Tuning an antibody against the toxin RelG

An arginine juts from a helix of the bacterial toxin RelG and sits between the two chains of an antibody Fv. Around it lie a tyrosine, more arginines and a hydrophobic patch.

The target sequence: MNYQVIFTQAAMRELRKLDRYVASMITSWIRKNLEGCSNPRQHGKSLTAAHSGKWSYRIGCYRLLADIQDDKILILILNVGDRKEIYKKTSTVNETF

The starting antibody: VH: QVQLVQSGAEVKKPGASVKVSCKGSGYNFKYSHMHWVRQAPGQRLEWIGEIDVEYKLTRYNQKFKGRVTLTVDISASTAYMELSSLRSEDTAVYYCARADMDKFAYDIWGQGTLVTVSS VL: DVVMTQSPLSLPVTPGEPASISCRSSQSLQEAPGVYFLNWYLQKPGQSPQLLIYGASNRFSGVPDRFSGSGSGTDFTLKISRVEAEDVGVYYCMQARYIPDTFGQGTKVEIK

Predicted starting complex, target first:
């Protein structure tokens, strides 16, 4: 199984706002650990309650919020951000539940 | 041998578009960044934009906002720069350059493509 | 945009003599201690630019050791310990910390 990583438009906008050096660090980590992997859950941890069914990856002080779609062999990156800010964004999404 | 080979010179009228190609060889094209830089006659080098080839993450110089599009064809190991609504001041040599993400520097440059915009 | 200012803009030299080129940026190019987003390129007559120095002080592969870079923050220097005829061309500094990447005016080095 060779999972592919794809970014949502939201995640892409967030990645573009990061310092170029930080964005490079994050994409390098994704290439090393997620792109083409056989077990997308070897890293990170599942989220609970309000984000049940979503996955979180940690890269230094930054977080990736992901939707792992096993039927499509796909890791969909929903959001990218600093630990404090990504929880703030997911709280906004929670208000629409 | 790592190299970048660009498409040939172009002569365009004002208002037209140009699409310059840049074919990479001798390295893993998918795991690279491609930059585009131009040099008008007698002027300094000017950055146009960049693309992360694998994820197609683009960043543009706001000077060219809405007129430039960077794309890639990974299977052909080729990057493209399209510049629309050409003006006479767009006359320049256009370069592609590979960026090494560990160095944040352009370590391999294409030979350049002269684009001339004239009536 | 970060403004890059080179000095001198024209540098006639006698072969065998040293040369020094200054580059200043309008904003700091230091991300962290030892991490600088300042590069030097040489454009020889009729050629594409070629990388000489990256990260302020690191010689790129194949660049002769007569070339050296130094500096930090906003002030950077390229030195050629003994200029050779093959070193003629225009030298550019470039910053890669802030988008857009920006270049200095260029310093034309020529044999007098």
């Amino acid at each position: 199984m060779n999972y592919q990583v794809i970014f949502t438009q939201a995640a892409m906008r967030e990645l573009r706002k990061l310092d170029r050096y930080v964005a490079s660090m994050i994409t390098s980590w994704i290439r090393k650990n997620l792109e083409g992997c056989s077990n997308p859950r070897q890293h990170g941890k599942s989220l609970t309650a309000a984000h049940s069914g979503k996955w979180s990856y940690r890269i230094g002080c930054y977080r990736l919020l992901a939707d792992i779609q096993d039927d499509k062999i796909l890791i969909l990156i929903l959001n990218v951000g600093d630990r404090k800010e990504i929880y703030k964004k997911t709280s906004t999404v929670n208000e629409t539940f | 041998q790592v190299q970048l080979v660009q498409s040939g010179a172009e002569v365009k009228k004002p208002g037209a578009s140009v699409k310059v190609s840049c074919k990479g060889s001798g390295y893993n094209f998918k795991y690279s960044h491609m930059h585009w830089v131009r040099q008008a006659p007698g002027q300094r080098l000017e950055w146009i934009g960049e693309i992360d080839v694998e994820y197609k993450l683009t960043r543009y110089n706001q000077k060219f906002k809405g007129r430039v599009t960077l794309t890639v064809d990974i299977s052909a190991s080729t990057a493209y720069m399209e510049l629309s609504s050409l003006r006479s001041e767009d006359t320049a040599v256009y370069y592609c350059a590979r960026a090494d993400m560990d160095k944040f520097a352009y370590d391999i440059w294409g030979q350049g493509t002269l684009v001339t915009v004239s009536s | 945009d970060v403004v890059m200012t080179q000095s001198p803009l024209s540098l006639p030299v006698t072969p065998g003599e040293p040369a020094s080129i200054s580059c200043r940026s309008s904003q700091s190019l230091q991300e962290a201690p030892g991490v600088y987003f300042l590069n030097w390129y040489l454009q020889k007559p009729g050629q594409s630019p070629q990388l000489l120095i990256y990260g302020a002080s690191n010689r790129f592969s194949g660049v002769p050791d007569r070339f050296s870079g130094s500096g930090s923050g906003t002030d950077f220097t390229l030195k050629i310990s003994r200029v050779e005829a093959e070193d003629v061309g225009v030298y550019y500094c470039m910053q890669a910390r802030y988008i857009p990447d920006t270049f200095g005016q260029g310093t034309k080095v020529e044999i007098k």

Nothing here is measured at the bench: structures and outcomes are all computed. HC and LC mark the antibody's heavy and light chains, each numbered sequentially, and residues without a chain label belong to RelG. Every design is built on and compared with the best so far, the incumbent.

What do HC Y31W and HC R59V do together? Prediction: the design ranks worse. In the incumbent, HC Y31 only grazes R31, while HC R59, in the second heavy-chain binding loop, lies against R16 and hydrogen-bonds to the backbone of L15 and R16. Valine's side chain cannot make those bonds, a plausible cost, though the mutant has no reliable pose to inspect.

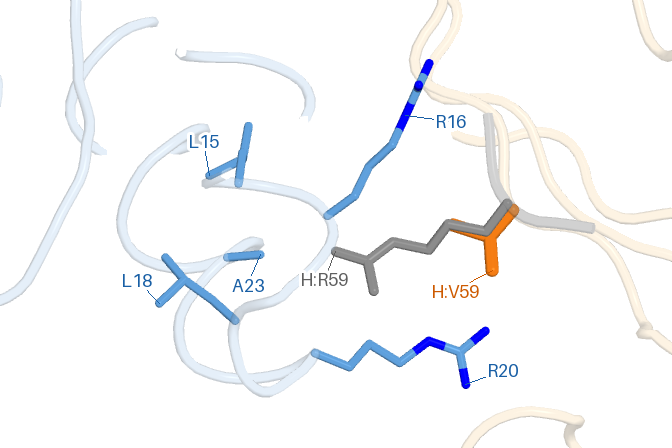
HC R59V beside L15, R16 and L18, with the old side chain gray, the new one orange and target residues blue. These views use one predicted model apiece and draw its polar contacts as dashes; the text counts only contacts that most of the models share.

How about HC H33W with HC T58Q? Prediction: the pair is harmless, ranking about level, and the incumbent stays. Neither histidine nor tryptophan at HC 33 holds a steady contact, and both side chains at HC 58 merely brush R16.

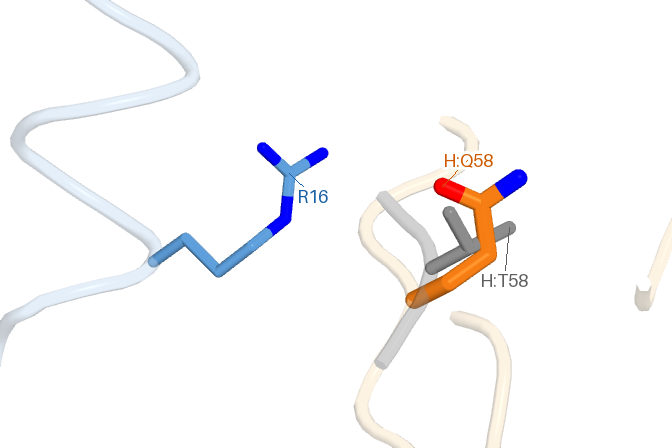
HC T58Q next to the target's R16.

What if HC Y55I is combined with LC D101P? Prediction: it comes out far behind. HC Y55 rests on F7, T27 and R31 and hydrogen-bonds to E35, while LC D101, in the third light-chain loop, forms a salt bridge with R20. The mutant's placement is uncertain, but neither new side chain can keep its predecessor's polar contact, and proline may also distort the loop.

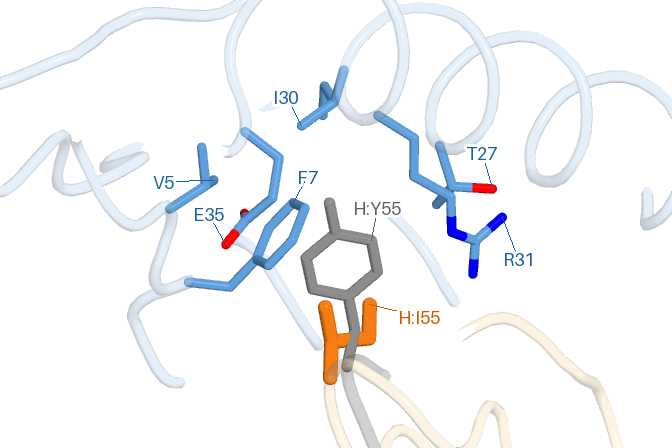
HC Y55I, laid onto the earlier pose, near F7, T27, R31 and E35.

How do HC D52E and HC T58I fare? Prediction: they rank worse. HC D52 pairs with R31, and HC T58 hardly reaches R16. Glutamate keeps the charge but carries it farther out, perhaps fitting poorly. Without a dependable structure, that remains a guess.

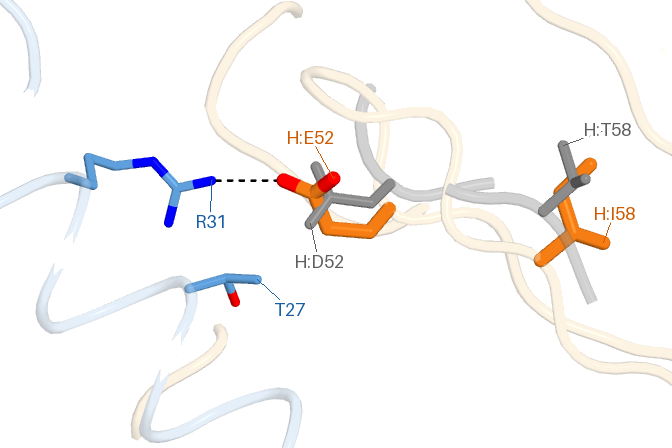
HC D52E and HC T58I with the target's T27 and R31.

What comes of HC Y55F plus HC R59K? Prediction: modelled binding is reduced. Phenylalanine lacks the hydroxyl that reaches E35, and lysine lacks the broad guanidinium group that suits bonding to the L15 and R16 backbone. Either loss could matter, and the complex is too uncertain to tell.

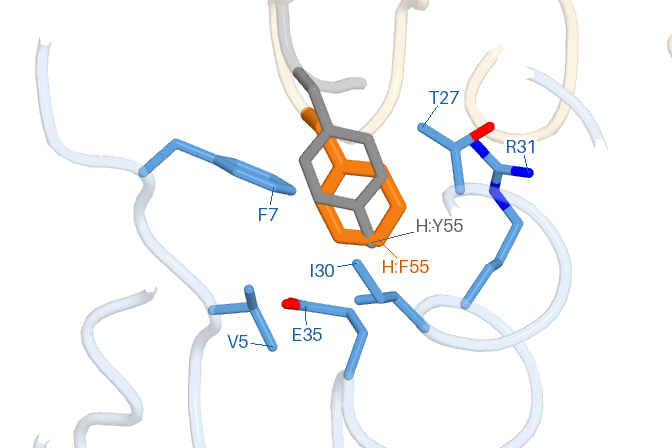
HC Y55F among F7, T27, R31 and E35.

Where do HC D52T and HC Y55L land? Prediction: behind the incumbent. Threonine gives up the charge that pairs with R31, and leucine cannot hydrogen-bond to E35. No trustworthy pose shows whether anything replaces those contacts.

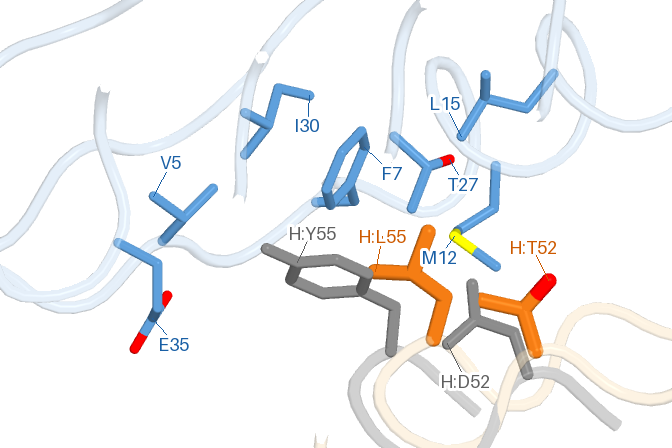
HC Y55L and HC D52T near F7, M12, T27 and E35.

What about HC E50P with HC Y55W? Prediction: the combination is harmful. HC E50 forms a salt bridge with R20, which proline cannot do, and tryptophan may be too bulky beside F7 and T27. Both are inferences, since this design finds no convincing placement.

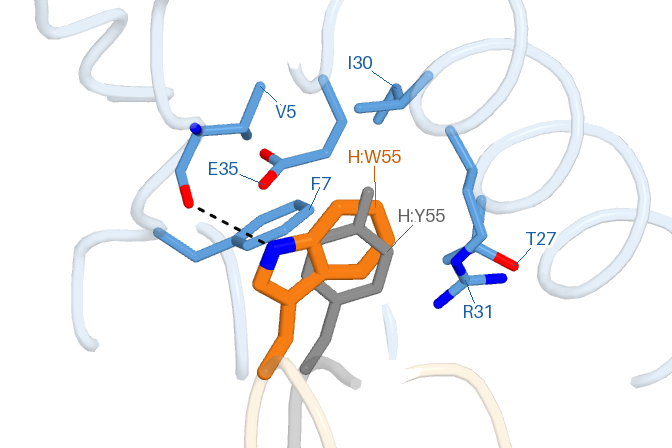
HC Y55W with F7, T27, R31 and E35.

How does HC E50Q do alongside HC L57D? Prediction: it ranks worse, so the start remains the incumbent. Glutamine neutralizes a partner of R20. HC L57 nestles against M12, L15 and R16, a largely greasy spot where burying aspartate is probably costly. The new contacts cannot be read reliably.

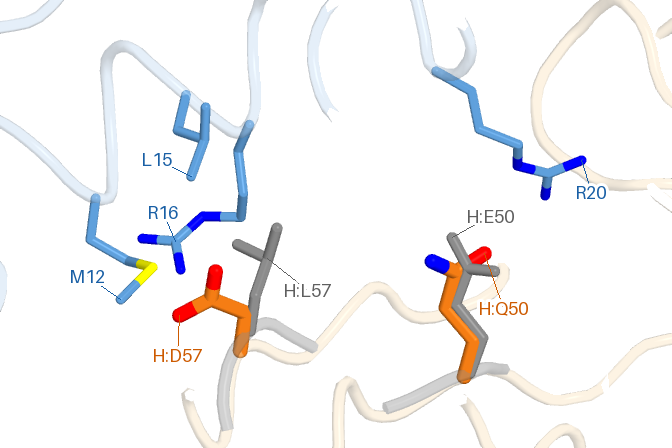
HC L57D and HC E50Q, laid onto the earlier pose, near M12, L15, R16 and R20.

What happens when HC Y55I is paired with HC A99F? Prediction: the design ranks far better and becomes the incumbent. HC I55 keeps contact with F7 while dropping the bond to E35. In the third heavy-chain loop, HC F99 reaches R20, where alanine has no steady contact. HC M101 also settles against S24 and the HC T58 backbone bonds to R16, although HC R59 comes close to the like charge of R20.

The new ring plausibly fills empty space. Since HC Y55I also appears in a design that falls far behind, its companion mutation matters greatly, and the E35 bond is evidently dispensable here.

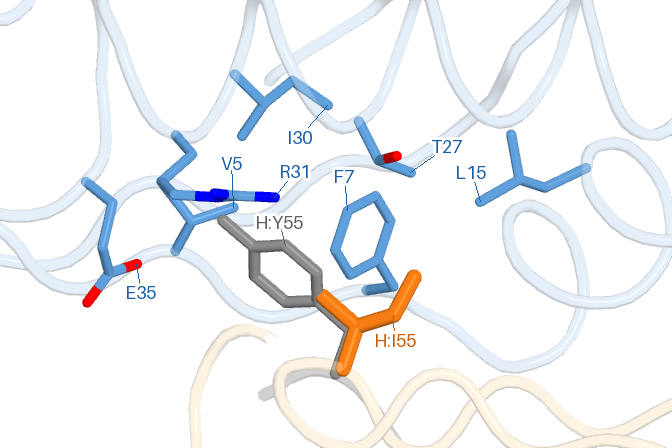
HC Y55I beside F7, L15, T27 and E35.

What follows from HC D52H and LC F37N? Prediction: expected binding is sharply reduced. HC D52 now only skims T27, while LC F37, in the first light-chain loop, leans on Y21. Small, polar asparagine would probably cover that ring poorly, but with no credible pose, histidine may share the blame.

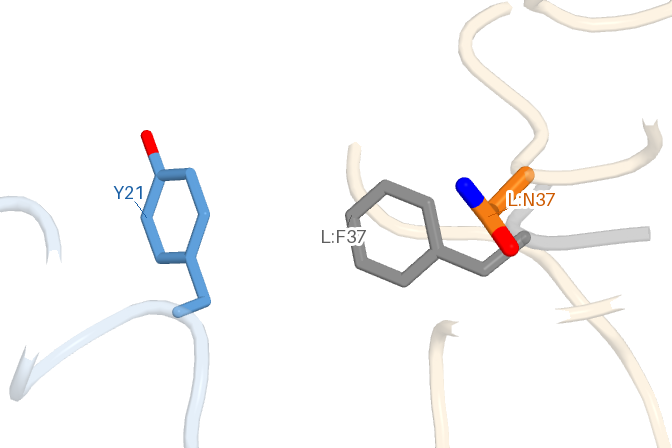
LC F37N next to the target's Y21.

How do LC E31Y and LC F37L compare? Prediction: they come out far ahead, and both are carried forward. Each position still touches Y21, and LC Y31 adds a hydrogen bond to D19. Replacing an acid with a hydrogen-bond donor near an aspartate makes chemical sense, while leucine stays hydrophobic with less bulk.

The surroundings adjust too. HC F99 and HC M101 gain contact with Y21, HC E50 presses against R20, and the close approach of like charges between HC R59 and R20 disappears. R20 loses its contact with HC F104 and its bond to the LC A96 backbone.

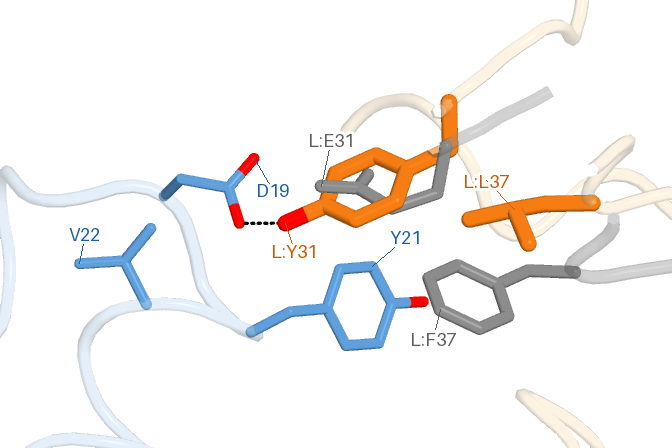
LC E31Y and LC F37L around D19, Y21 and V22.

What is the effect of HC D52L with HC F104K? Prediction: the pair is helpful, giving a new incumbent. Leucine sits against T27, which aspartate only skims, and lysine preserves the Y21 contact, presumably through its long carbon chain. HC H33 gains a hydrogen bond to S24, and HC E54 now lies against R31. Closer packing along the helix may explain the gain, though neither mutation is tested alone.

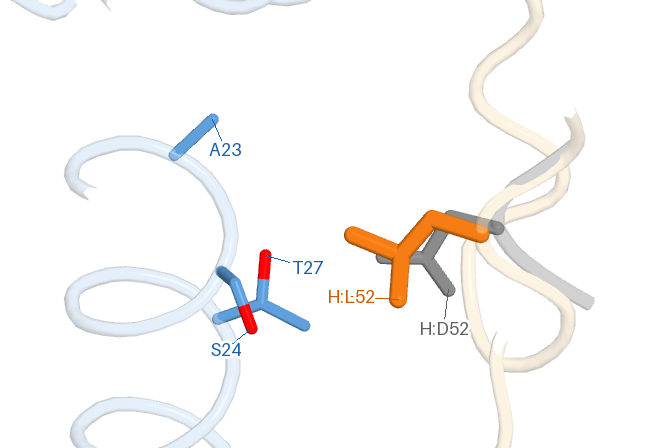
HC D52L facing A23, S24 and T27.

Where does HC E50W plus HC K104V rank? Prediction: far worse. Tryptophan removes a salt bridge to R20 and adds considerable bulk, while valine may be too short to reach Y21 as lysine does. No reliable complex emerges to separate these effects.

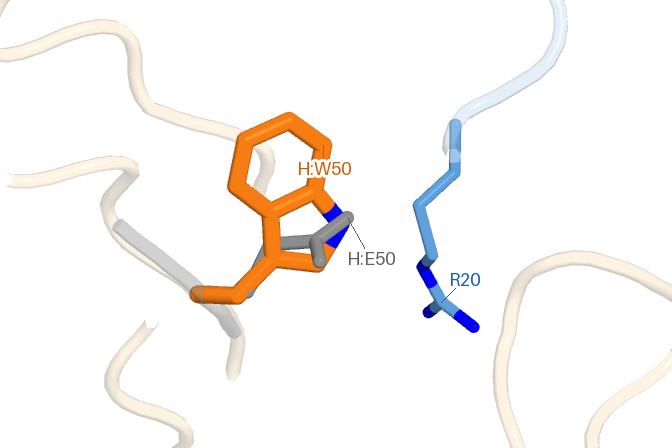
HC E50W, laid onto the earlier pose, beside R20.

What do LC R97L and LC I99W bring? Prediction: computed binding is reduced. Leucine loses the salt bridge from LC R97 to D19, and tryptophan, despite its size, only grazes R20 where isoleucine rests against it. The bond from LC Y31 to D19 and the packing of HC R59 against R20 also vanish, suggesting a looser hold on both target residues.

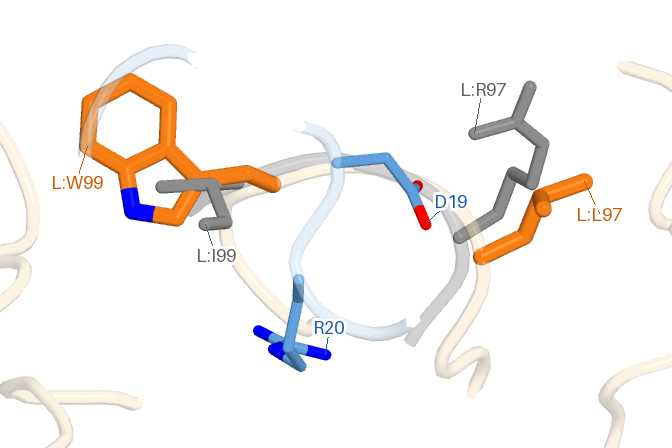
LC I99W and LC R97L near D19 and R20.

How does HC E50I work with LC A96Y? Prediction: the design falls far behind. Isoleucine scarcely meets R20 and cannot balance its charge, and the backbone bond at LC 96 moves from Y21 to R20. The antibody shifts, bringing HC H33 against S24 but separating HC L52 from T27 and breaking the HC E54 salt bridge to R31 and the HC T58 bond to R16. A local change can thus disturb distant contacts.

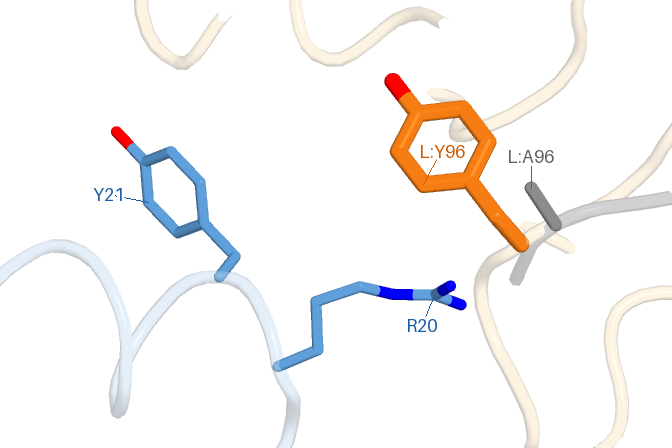
LC A96Y beside R20 and Y21.

What about HC F99W together with LC L37Y? Prediction: it ranks far worse, and the incumbent stands. Both larger side chains still touch Y21, and the LC A96 backbone gains a bond to R20. However, HC H33 loses its bond to S24, HC L52 leaves T27 and HC M101 leaves R20. Extra bulk around Y21 may be propping the interface open.

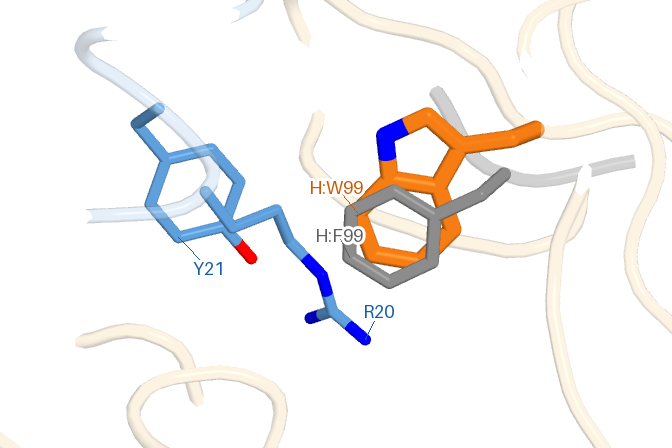
HC F99W next to R20 and Y21.

The best design overall carries HC D52L, HC Y55I, HC A99F, HC F104K, LC E31Y and LC F37L. It ranks far better than the start, and its interface is predicted with confidence.

Its sequence: VH: QVQLVQSGAEVKKPGASVKVSCKGSGYNFKYSHMHWVRQAPGQRLEWIGEILVEIKLTRYNQKFKGRVTLTVDISASTAYMELSSLRSEDTAVYYCARFDMDKKAYDIWGQGTLVTVSS VL: DVVMTQSPLSLPVTPGEPASISCRSSQSLQYAPGVYLLNWYLQKPGQSPQLLIYGASNRFSGVPDRFSGSGSGTDFTLKISRVEAEDVGVYYCMQARYIPDTFGQGTKVEIK

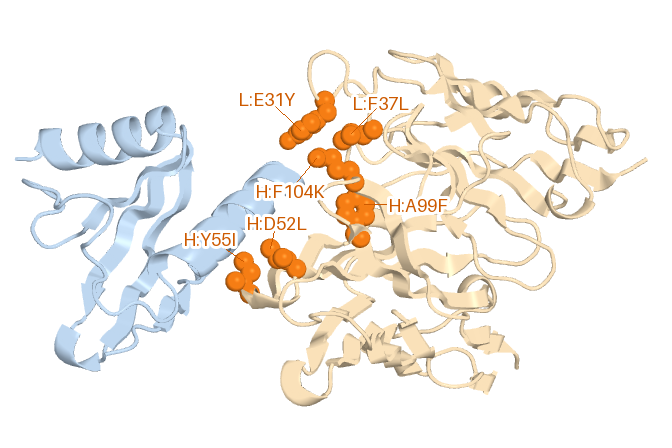
The whole final complex, with RelG pale blue, the antibody pale orange and side chains that differ from the start as orange spheres.

So what does RelG want from a binder? Because mutations come in pairs, lessons about single positions are inferences. At R20, the predictions favor acids at HC 50 and LC 101, with HC M101 and LC I99 packed alongside. Every design that removes either acid ranks worse. Around Y21, they favor a fitted nonpolar surround of HC F99, HC M101, LC Y31 and LC L37, with a long side chain at HC 104. Neighboring D19 suits a hydrogen-bond donor at LC 31 and a positive charge at LC 97.

Across F7, M12, L15 and T27, the predictions favor aliphatic side chains at HC 52, HC 55 and HC 57. Polar contacts frame that patch: HC R59 to the backbone of L15, R16 and L18, HC H33 to S24, and HC E54 to R31. The predictions argue against replacing HC R59, putting an acid at HC 57 or a small polar residue at LC 37, and crowding R20 and Y21 with still larger rings.